# Swapping Residues in a Minibinder Against a DUF2794 Domain-Containing Protein

The target is a bacterial DUF2794 domain-containing protein.

Target sequence: MSSLIRLAEYRRQQRVVFFSRRELNQLLSLYSRRVMRGEWRDYAIDHRTGIAMFSVFRSSRERPLFSIAKRVPVTGPANEREAEYLLLNGRHRLRRTQALEDIIELLESGLRVVG

Starting minibinder sequence: DDDDERVVIRGLFPDLDDDDDDNVTLRLTVTMNGKTIPITVTVPKSKLKEDDTEEVTVEADGRRFTFEVIKLNGIPLVQVVSIDGNPFPFFARQ

Backbone model:
């Protein structure tokens, strides 16, 4: 079909990054463990060219408390595009890793003083 | 600036004061093509098991959305969407 050919060409150029179901389960599990404490209210899942973002919000404010990004290079050979994960916010150090679990462990261990 | 094919799902904070009619109600928004669509998803409690997923289809804005709802730590959350029969990453990724 000609429309399928055009779609394939568009996909090749746009290279949208998404979280896998396993990654979404990990992110949502983190969120679910913390939302009842009142710090975290909303979450957003955003998929776009070269990057996927999971953001957590305190309220209806437009700035997230933090974001977890999955980045895949948009250029270069397709078989050499490795995902990396970033923790982004103004209060926490930027973390970069190839394992989402590292960021989740950091958030669970480093954000709380209350037992 | 690149929201032409972008789909953003924003899950609202859980409302534990929900109905007792064997159903759980989730509120969320989907933003696509610069338009934010408020959506309410209803799931039978009997179908929403911990760590498992349930697909729910909702019609909104002239489109058919299919959501995957998962229950984690007792909290129902939206995980994935398809739009008009196209899986979300396929529709949004191209």
């Amino acid at each position: 079909m000609s429309s399928l050919i055009r779609l394939a060409e568009y996909r090749r150029q746009q290279r949208v990054v998404f979280f896998s179901r396993r990654e979404l389960n990990q992110l949502l599990s983190l969120y679910s463990r913390r939302v009842m404490r009142g710090e975290w209210r909303d979450y957003a899942i955003d998929h776009r060219t070269g990057i996927a973002m999971f953001s957590v919000f305190r309220s209806s404010r437009e700035r997230p408390l933090f974001s977890i990004a999955k980045r895949v290079p948009v250029t270069g050979p397709a078989n050499e595009r490795e995902a990396e994960y970033l923790l982004l916010n103004g209060r926490h150090r930027l973390r970069r890793t190839q394992a989402l679990e590292d960021i989740i462990e950091l958030l669970e261990s480093g954000l709380r003083v209350v037992g | 600036d690149d929201d032409d094919e972008r789909v953003v799902i924003r899950g609202l904070f859980p409302d534990l004061d929900d109905d007792d009619d064997d159903n759980v109600t989730l509120r969320l928004t989907v933003t696509m093509n610069g338009k934010t669509i408020p959506i309410t998803v209803t799931v039978p409690k009997s179908k929403l098991k911990e760590d498992d997923t349930e697909e729910v289809t909702v019609e909104a804005d002239g489109r058919r959305f299919t959501f995957e709802v998962i229950k984690l730590n007792g909290i129902p959350l939206v995980q994935v969407v398809s739009i008009d029969g196209n899986p979300f990453p396929f529709f949004a990724r191209q």

All structures here are models, and whether a swap strengthened, weakened or maintained binding was also judged by computation, not measured.

## 1. R6A/F88Y/R93S

The starting design was the current lead, and the first candidate changed three of its loop residues. The binder's R6 formed a salt bridge with the target's D46 and lay along R48, F88 rested against H47, and R93 covered F18. The R6A/F88Y/R93S variant is thought to leave this binder less able to bind the target, so the starting design stayed the lead. A6 touched only H47, while Y88 and S93 held no steady contact. Alanine has no charge to offer acidic D46, a likely part of the loss.

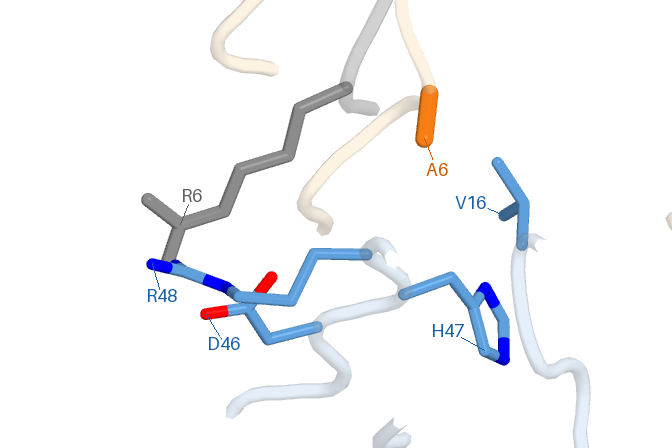
The swap R6A near the target's D46, H47 and R48, with the old side chain in gray, the new one in orange and target residues in blue. Only one of the repeated predictions is pictured each time, with dashes for its possible hydrogen bonds; a bond that most other predictions lack is treated as absent in the text.

## 2. G11V/F13L/V78I

G11, in the binder's first strand, paired backbone to backbone with the target's Y43. F13, in the loop after it, lay against R41 and made a backbone hydrogen bond to D42. V78, in the sixth strand, also reached Y43 through its backbone. G11V/F13L/V78I, compared with the current lead, was predicted to enhance affinity for the target, and all three swaps were carried forward. The earlier contacts survived, and V11 added side-chain contact with Y43. Glycine has no side chain to do this, so V11 may have helped, though the swaps were not separated.

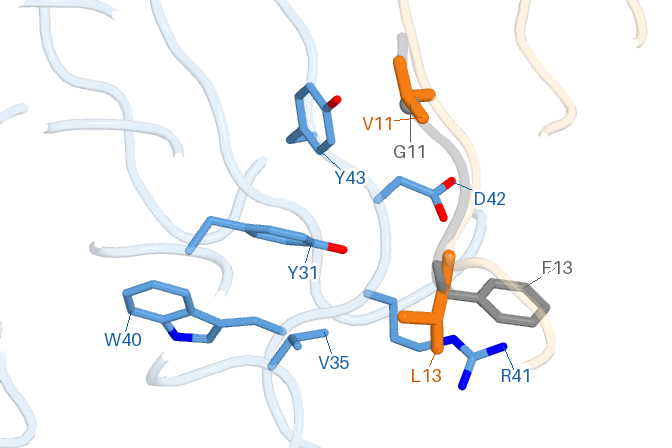
The swaps G11V and F13L beside the target's R41, D42 and Y43.

## 3. R10D/L13I/L16F/F90Y

The binder's R10, in the first strand, formed a salt bridge with the target's D42, lay against A44 and F57, and hydrogen-bonded to the backbone of S59. L13 touched R41 and D42, L16 sat on M36, and F90 covered L24. The effect of R10D/L13I/L16F/F90Y on binding was predicted to be strongly detrimental, and the lead was kept. The model placed none of the four new residues reliably. One plausible reason is that D10 would set a negative charge near D42, where the arginine had been attractive.

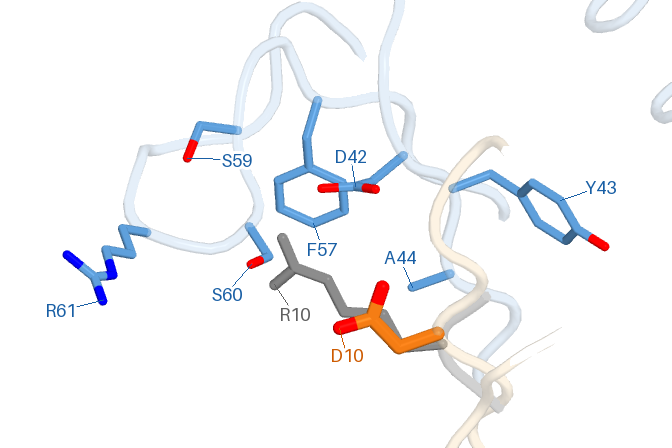
The swap R10D among the target's D42, A44, F57 and S59.

## 4. R10P/L13R/Q79R/F91L

This candidate changed R10 again, along with L13 and its contacts to R41 and D42. Q79, in the sixth strand, only grazed the target's L24 and I45, and F91 grazed R21. For R10P/L13R/Q79R/F91L against the target, the prediction was heavily unfavorable, and the lead did not change. P10 just brushed D42 and Y43. R13 reached V35 but sat near the like-charged R41, R79 met the like-charged R21 while bonding to N25, and L91 had no steady contact. The lost salt bridge to D42 is the likeliest single cost, but four swaps came together.

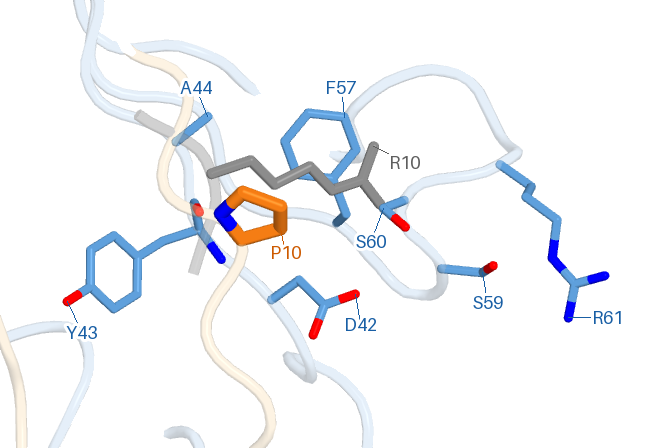
The swap R10P among the target's D42, Y43, A44 and F57.

## 5. E68D/I78F/P89I

E68, in the binder's fifth strand, formed a salt bridge with the target's R21. I78 hydrogen-bonded to Y43 through its backbone, and P89, in a late loop, rested on F18. The E68D/I78F/P89I variant is thought to leave this binder far less able to bind the target, so the lead stood. D68 lost R21 altogether, F78 kept its backbone bond, and I89 moved from F18 to H47. Aspartate carries the same charge as glutamate on a shorter side chain, which may explain the missing salt bridge.

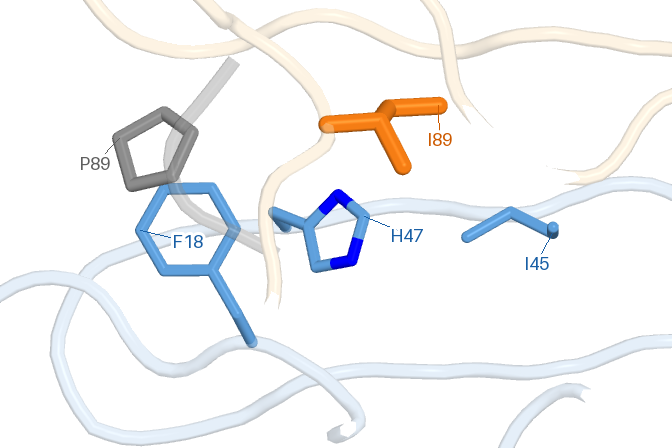
The swap P89I near the target's F18 and H47, with the old binder laid onto the new pose.

## 6. R6K/I9L/L12Y/F90W

R6 still held the target's D46 and lay along R48. I9, in the first strand, paired backbone to backbone with I45, L12 grazed D42, and F90 sat against L24. R6K/I9L/L12Y/F90W, compared with the current lead, was predicted to preserve affinity for the target, and none of the swaps was adopted. K6 stayed beside R48 without the salt bridge to D46, L9 kept its pairing, Y12 brushed R41 and D42, and W90 lost steady contact. Lysine at least kept a positive charge near D46, which may have softened the change.

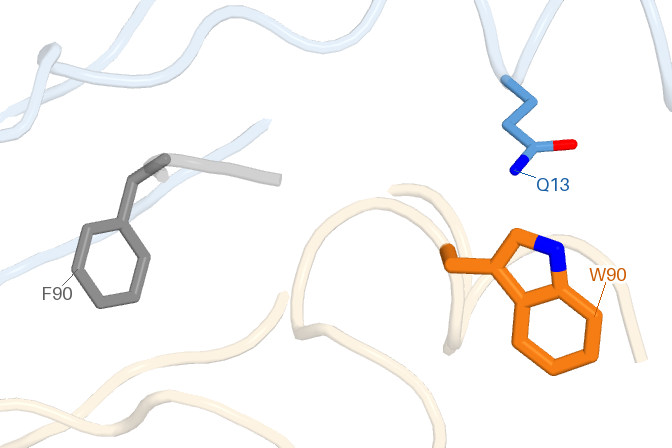
The swap F90W near the target's Q13, with the old binder laid onto the new pose.

## 7. L12Q/L77A/R93A

L12 grazed the target's D42. L77, in the sixth strand, filled space against L28, Y31 and Y43, and R93 had no steady contact in this lead. The effect of L12Q/L77A/R93A on binding was predicted to be favorable, and the three swaps joined the lead. Q12 settled more firmly against D42, A77 kept L28 and Y43 but gave up Y31, and A93 stayed free. Polar glutamine suits a charged neighbor better than leucine does, a possible contribution. The contacts do not show why a smaller residue at 77 was acceptable.

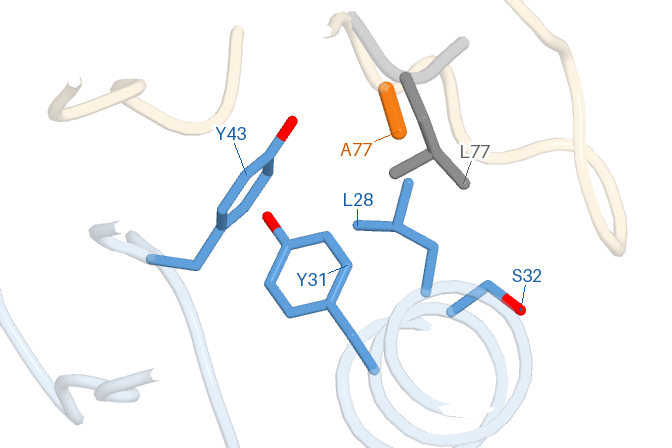
The swap L77A near the target's L28, Y31 and Y43.

## 8. E5G/I9L/Q79I/F91L

E5, in the binder's opening loop, formed a salt bridge with the target's R12. I9 paired with I45 through its backbone, Q79 skimmed R21 and L24, and F91 skimmed F18. For E5G/I9L/Q79I/F91L against the target, the prediction was favorable, and all four swaps were carried forward. G5 lost the salt bridge and merely brushed V16 and H47. L9 kept its pairing, I79 lightly touched L24, L28 and I45, and L91 now rested on R21. The contacts do not fully explain the gain, since a charge pair disappeared.

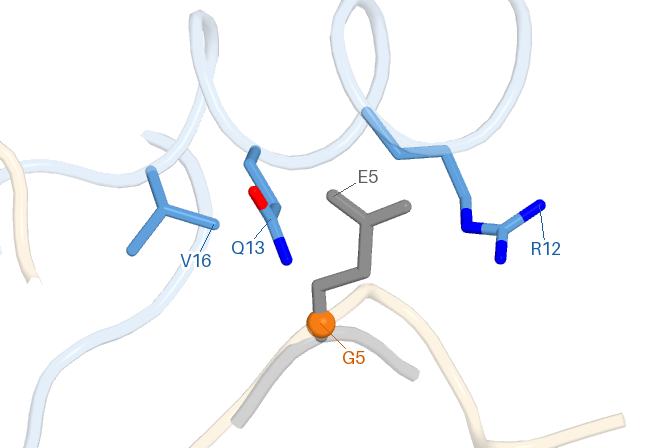
The swap E5G near the target's R12, Q13 and V16.

## 9. D4E/R6L/L91Y

D4 brushed the target's V16 and T49, R6 held D46 and lay along R48, and L91 rested on R21. The D4E/R6L/L91Y variant is thought to leave this binder less able to bind the target, and the lead was retained. E4 brushed R48 and T49, and Y91 lost steady contact. L6 paired with H47 through its backbone but no longer engaged D46. As with alanine in the first candidate, an uncharged side chain gave D46 no partner, a plausible part of the loss.

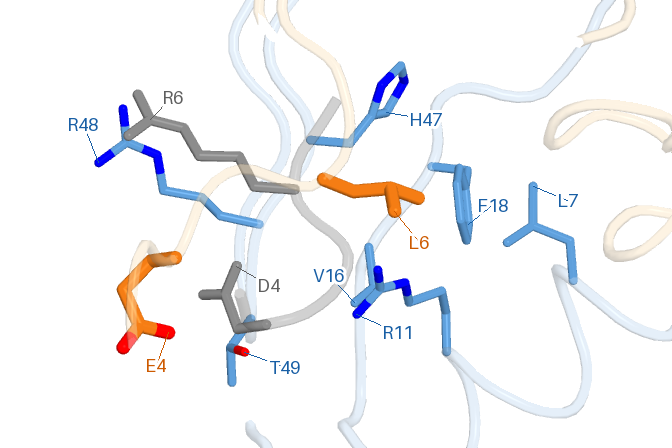
The swaps D4E and R6L near the target's H47, R48 and T49.

## 10. V8I/Q12R/L13F/L91R

V8, in the first strand, sat against the target's D46, and Q12 against D42. L13 touched V35 and R41 and made its backbone bond to D42, while L91 rested on R21. V8I/Q12R/L13F/L91R, compared with the current lead, was predicted to preserve affinity for the target, so the lead stayed as it was. I8, R12 and F13 kept the contacts of the residues they replaced, in keeping with the flat result. R91 left R21 and grazed F19 and S20.

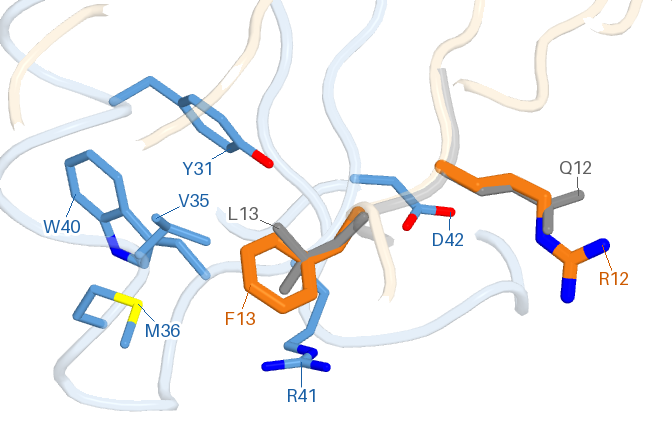
The swaps Q12R and L13F near the target's V35, R41 and D42.

## 11. V8A/L9W/L13E/I78F

Here V8 again met the target's D46, L9 paired with I45, L13 touched V35, R41 and D42, and I78 bonded to Y43 through its backbone. The effect of V8A/L9W/L13E/I78F on binding was predicted to be severely detrimental, and nothing was adopted. Yet A8, E13 and F78 kept their predecessors' contacts, and W9 added I45 and H47 through its side chain. Elsewhere, R10 lost a hydrogen bond to the backbone of R61, and N73 lost M36. These contacts do not account for so large a drop.

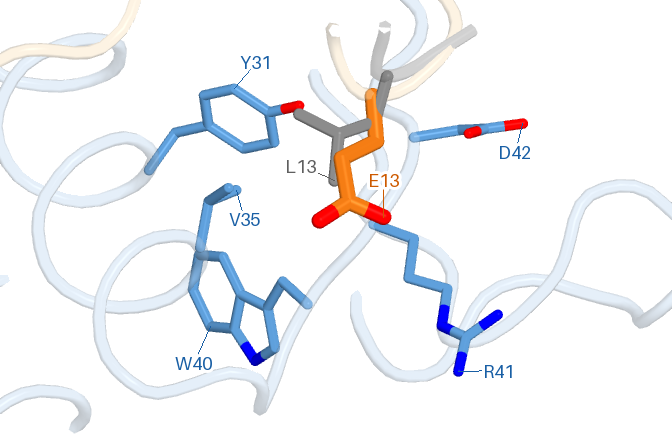
The swap L13E near the target's V35, R41 and D42.

## 12. R10I/V11I/I78M/P89H

R10 still held the target's D42, lay against A44 and F57, and bonded to the backbone of R61. V11 and I78 both engaged Y43, and P89 covered F18. For R10I/V11I/I78M/P89H against the target, the prediction was heavily unfavorable, and the lead held. I11 and M78 kept their contacts with Y43, but I10 only skimmed Y43, A44 and S60, and H89 left F18 to graze R21. Isoleucine cannot form a salt bridge with D42, the likeliest cost here.

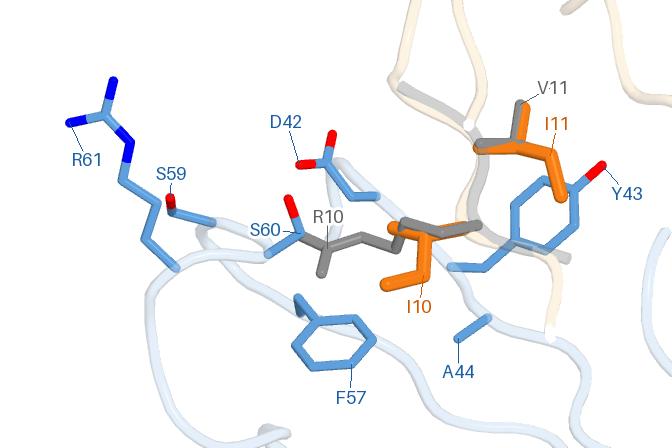
The swaps R10I and V11I among the target's D42, Y43, A44 and F57.

## 13. L13V/N73D/F88M/P89Y

L13 touched the target's V35, R41 and D42. N73, in the loop before the sixth strand, hydrogen-bonded to S32 and sat on M36, F88 lay against F18 and H47, and P89 against F18. The L13V/N73D/F88M/P89Y variant is thought to leave this binder less able to bind the target, and the lead was kept. V13 lost V35, perhaps because valine is smaller than leucine. D73 lost its bond to S32, M88 lost H47, and Y89 only brushed F18, F19 and R21.

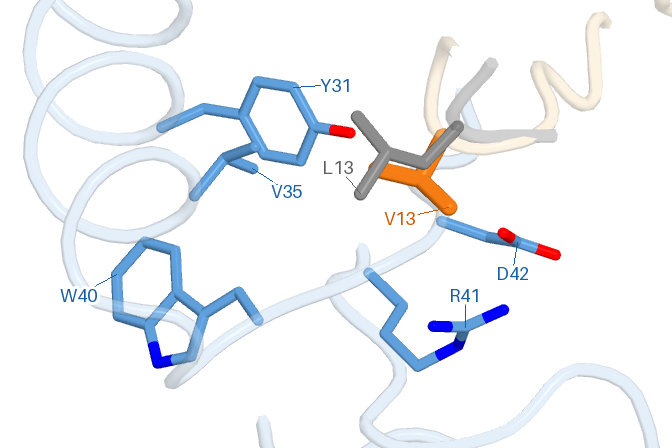
The swap L13V near the target's V35, R41 and D42.

## 14. R6K/L72Y/I75Y

R6 held the target's D46 and R48. L72, in the fifth strand, sat on L28, and I75, in the sixth, nestled against S32, V35 and M36. R6K/L72Y/I75Y, compared with the current lead, was predicted to reduce affinity for the target greatly, so no swap was taken up. K6 kept only R48. Y72 gained a hydrogen bond to N25 and touched L28 and S29, but Y75 lost M36. Losing that nonpolar contact may have cost more than the new bond returned.

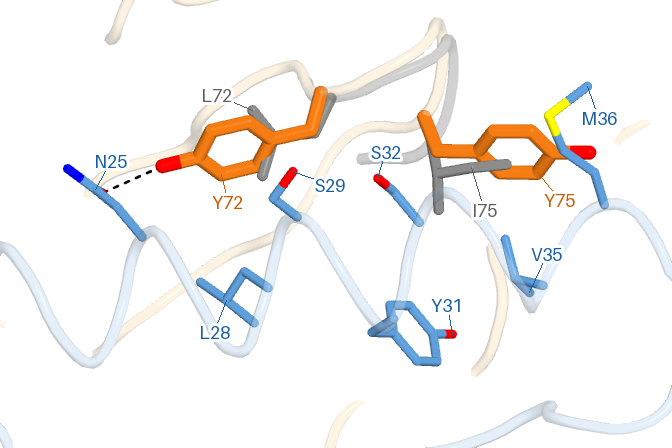
The swaps L72Y and I75Y near the target's N25, L28, V35 and M36.

## 15. D3N/L72Y/N73S

D3 had no steady contact, L72 sat on the target's L28, and N73 held S32 and M36. The effect of D3N/L72Y/N73S on binding was predicted to be detrimental, leaving the lead in place. N3 brushed R48, and Y72 again bonded to N25 while touching L28 and S29. S73 moved to R33, losing both S32 and M36. The aspartate tried earlier at 73 had also lost the bond to S32, so that bond may matter.

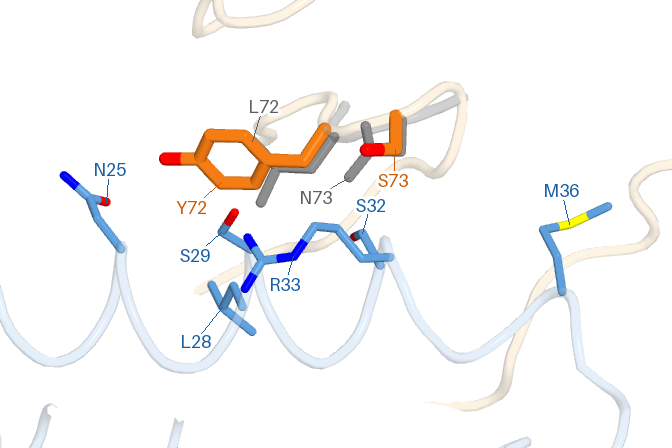
The swaps L72Y and N73S near the target's N25, L28, S32 and M36.

## 16. L9Y/F88R/F90L

L9 paired with the target's I45 through its backbone, F88 lay against F18 and H47, and F90 against F18, S20 and L24. For L9Y/F88R/F90L against the target, the prediction was no real effect, and the lead remained. Y9 kept the pairing and added side-chain contact with I45, while R88 and L90 lost steady contact. The gain at 9 may have offset those losses, but the swaps were not separated.

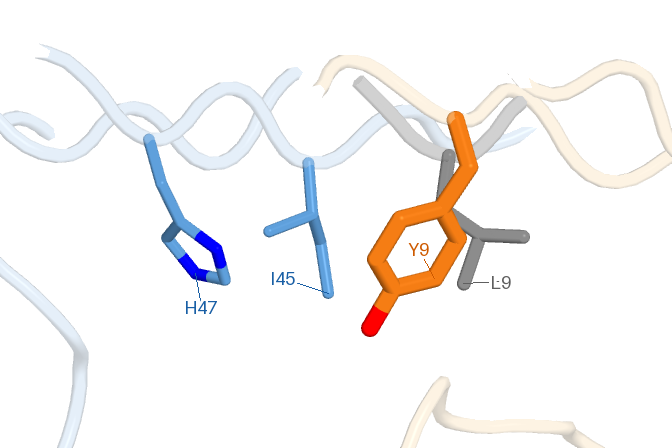
The swap L9Y near the target's I45 and H47.

## 17. I75L/N86Q/P89A

I75 sat against the target's S32, V35 and M36, N86 touched nothing steadily, and P89 covered F18. The I75L/N86Q/P89A variant is thought to leave this binder less able to bind the target, and the lead was unchanged. L75 gained Y31 but lost M36, as the tyrosine tried there had. Q86 stayed free and A89 kept F18, so the altered fit at 75 is a reasonable suspect.

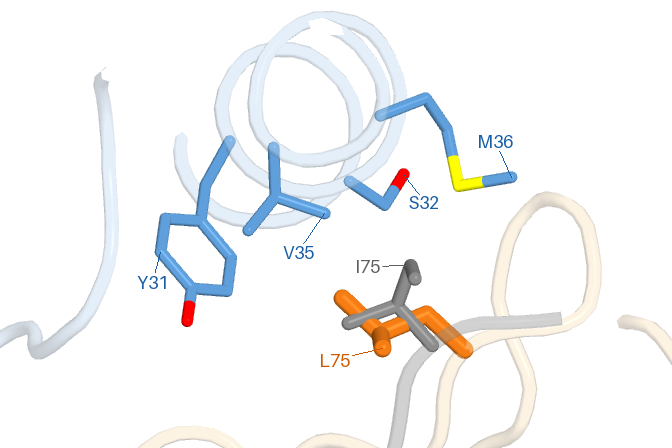
The swap I75L near the target's Y31, S32, V35 and M36.

## 18. L9I/V11H/L13P

L9 paired with the target's I45, V11 paired with Y43 and covered it, and L13 touched V35 and R41 while its backbone bonded to D42. L9I/V11H/L13P, compared with the current lead, was predicted to reduce affinity for the target sharply, and none of it was kept. I9 held its pairing, and H11 even added a side-chain hydrogen bond to Y43. P13 lost V35 and the backbone bond to D42. Proline's backbone has less capacity for hydrogen bonding, a likely factor.

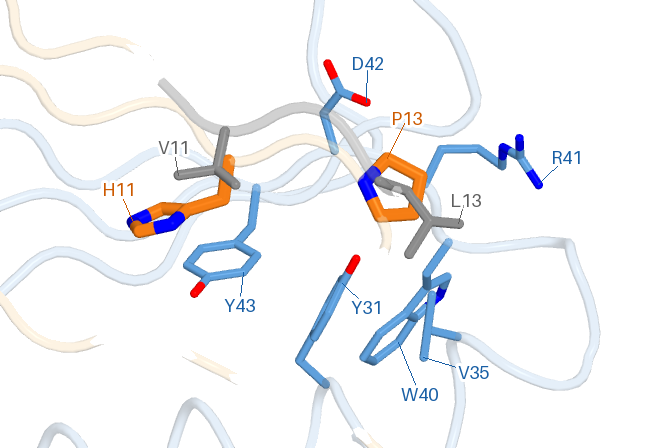
The swaps V11H and L13P near the target's V35, R41, D42 and Y43.

## The final design

The overall best was the lead set by E5G/I9L/Q79I/F91L, which also carried G11V/F13L/V78I and L12Q/L77A/R93A. It was predicted to bind far better than the starting design.

Final binder sequence: DDDDGRVVLRVQLPDLDDDDDDNVTLRLTVTMNGKTIPITVTVPKSKLKEDDTEEVTVEADGRRFTFEVIKLNGIPAIIVVSIDGNPFPFLAAQ

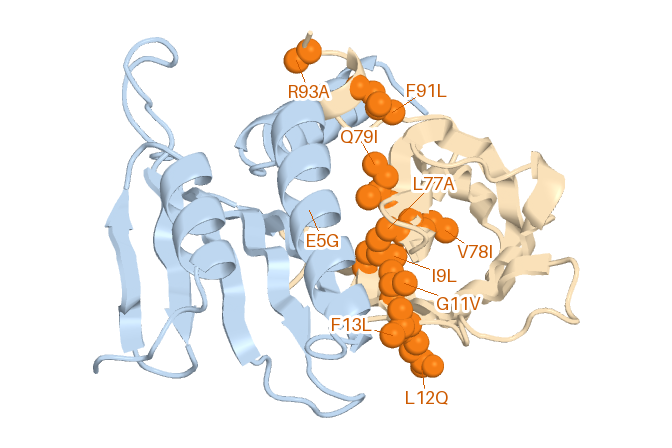
The whole final complex, with the target in pale blue, the binder in pale orange, and the side chains that differ from the start as orange spheres.

## What this target wants from a binder

The predictions favor a first strand that pairs with the target's edge strand through H47, I45 and Y43, and places arginine at 10 beside D42. Aspartate, proline and isoleucine at 10 each came with a large predicted loss, always alongside other swaps. At 6, a positive charge suits D46: alanine and leucine appeared in weaker candidates, while lysine appeared in one neutral and one much weaker.

Position 9 seems flexible, since its pairing runs through the backbone; isoleucine, leucine and tyrosine all appeared without loss in at least one candidate. At 11, valine covers Y43. At 13, leucine or phenylalanine reaches V35 and R41, whereas isoleucine, valine, proline and charged residues all came with losses.

Against the target's helices, the predictions favor leucine at 72, asparagine at 73 for S32, isoleucine at 75 for S32, V35 and M36, and a small alanine at 77. Glutamate at 68 suits R21, and its shorter relative aspartate lost that contact. Isoleucine at 78 looks safer than phenylalanine or methionine, though the contacts do not say why. Proline at 89 covers F18, and every replacement there came in a weaker candidate. Positions 88 and 90 look more forgiving, as both lost their contacts in a candidate predicted to bind equally well.

What to avoid, on these predictions, is a negative or uncharged residue facing D42, an uncharged one facing D46, and extra positive charge near R21 or R41. Because swaps were always tested in groups, each of these lessons remains an inference.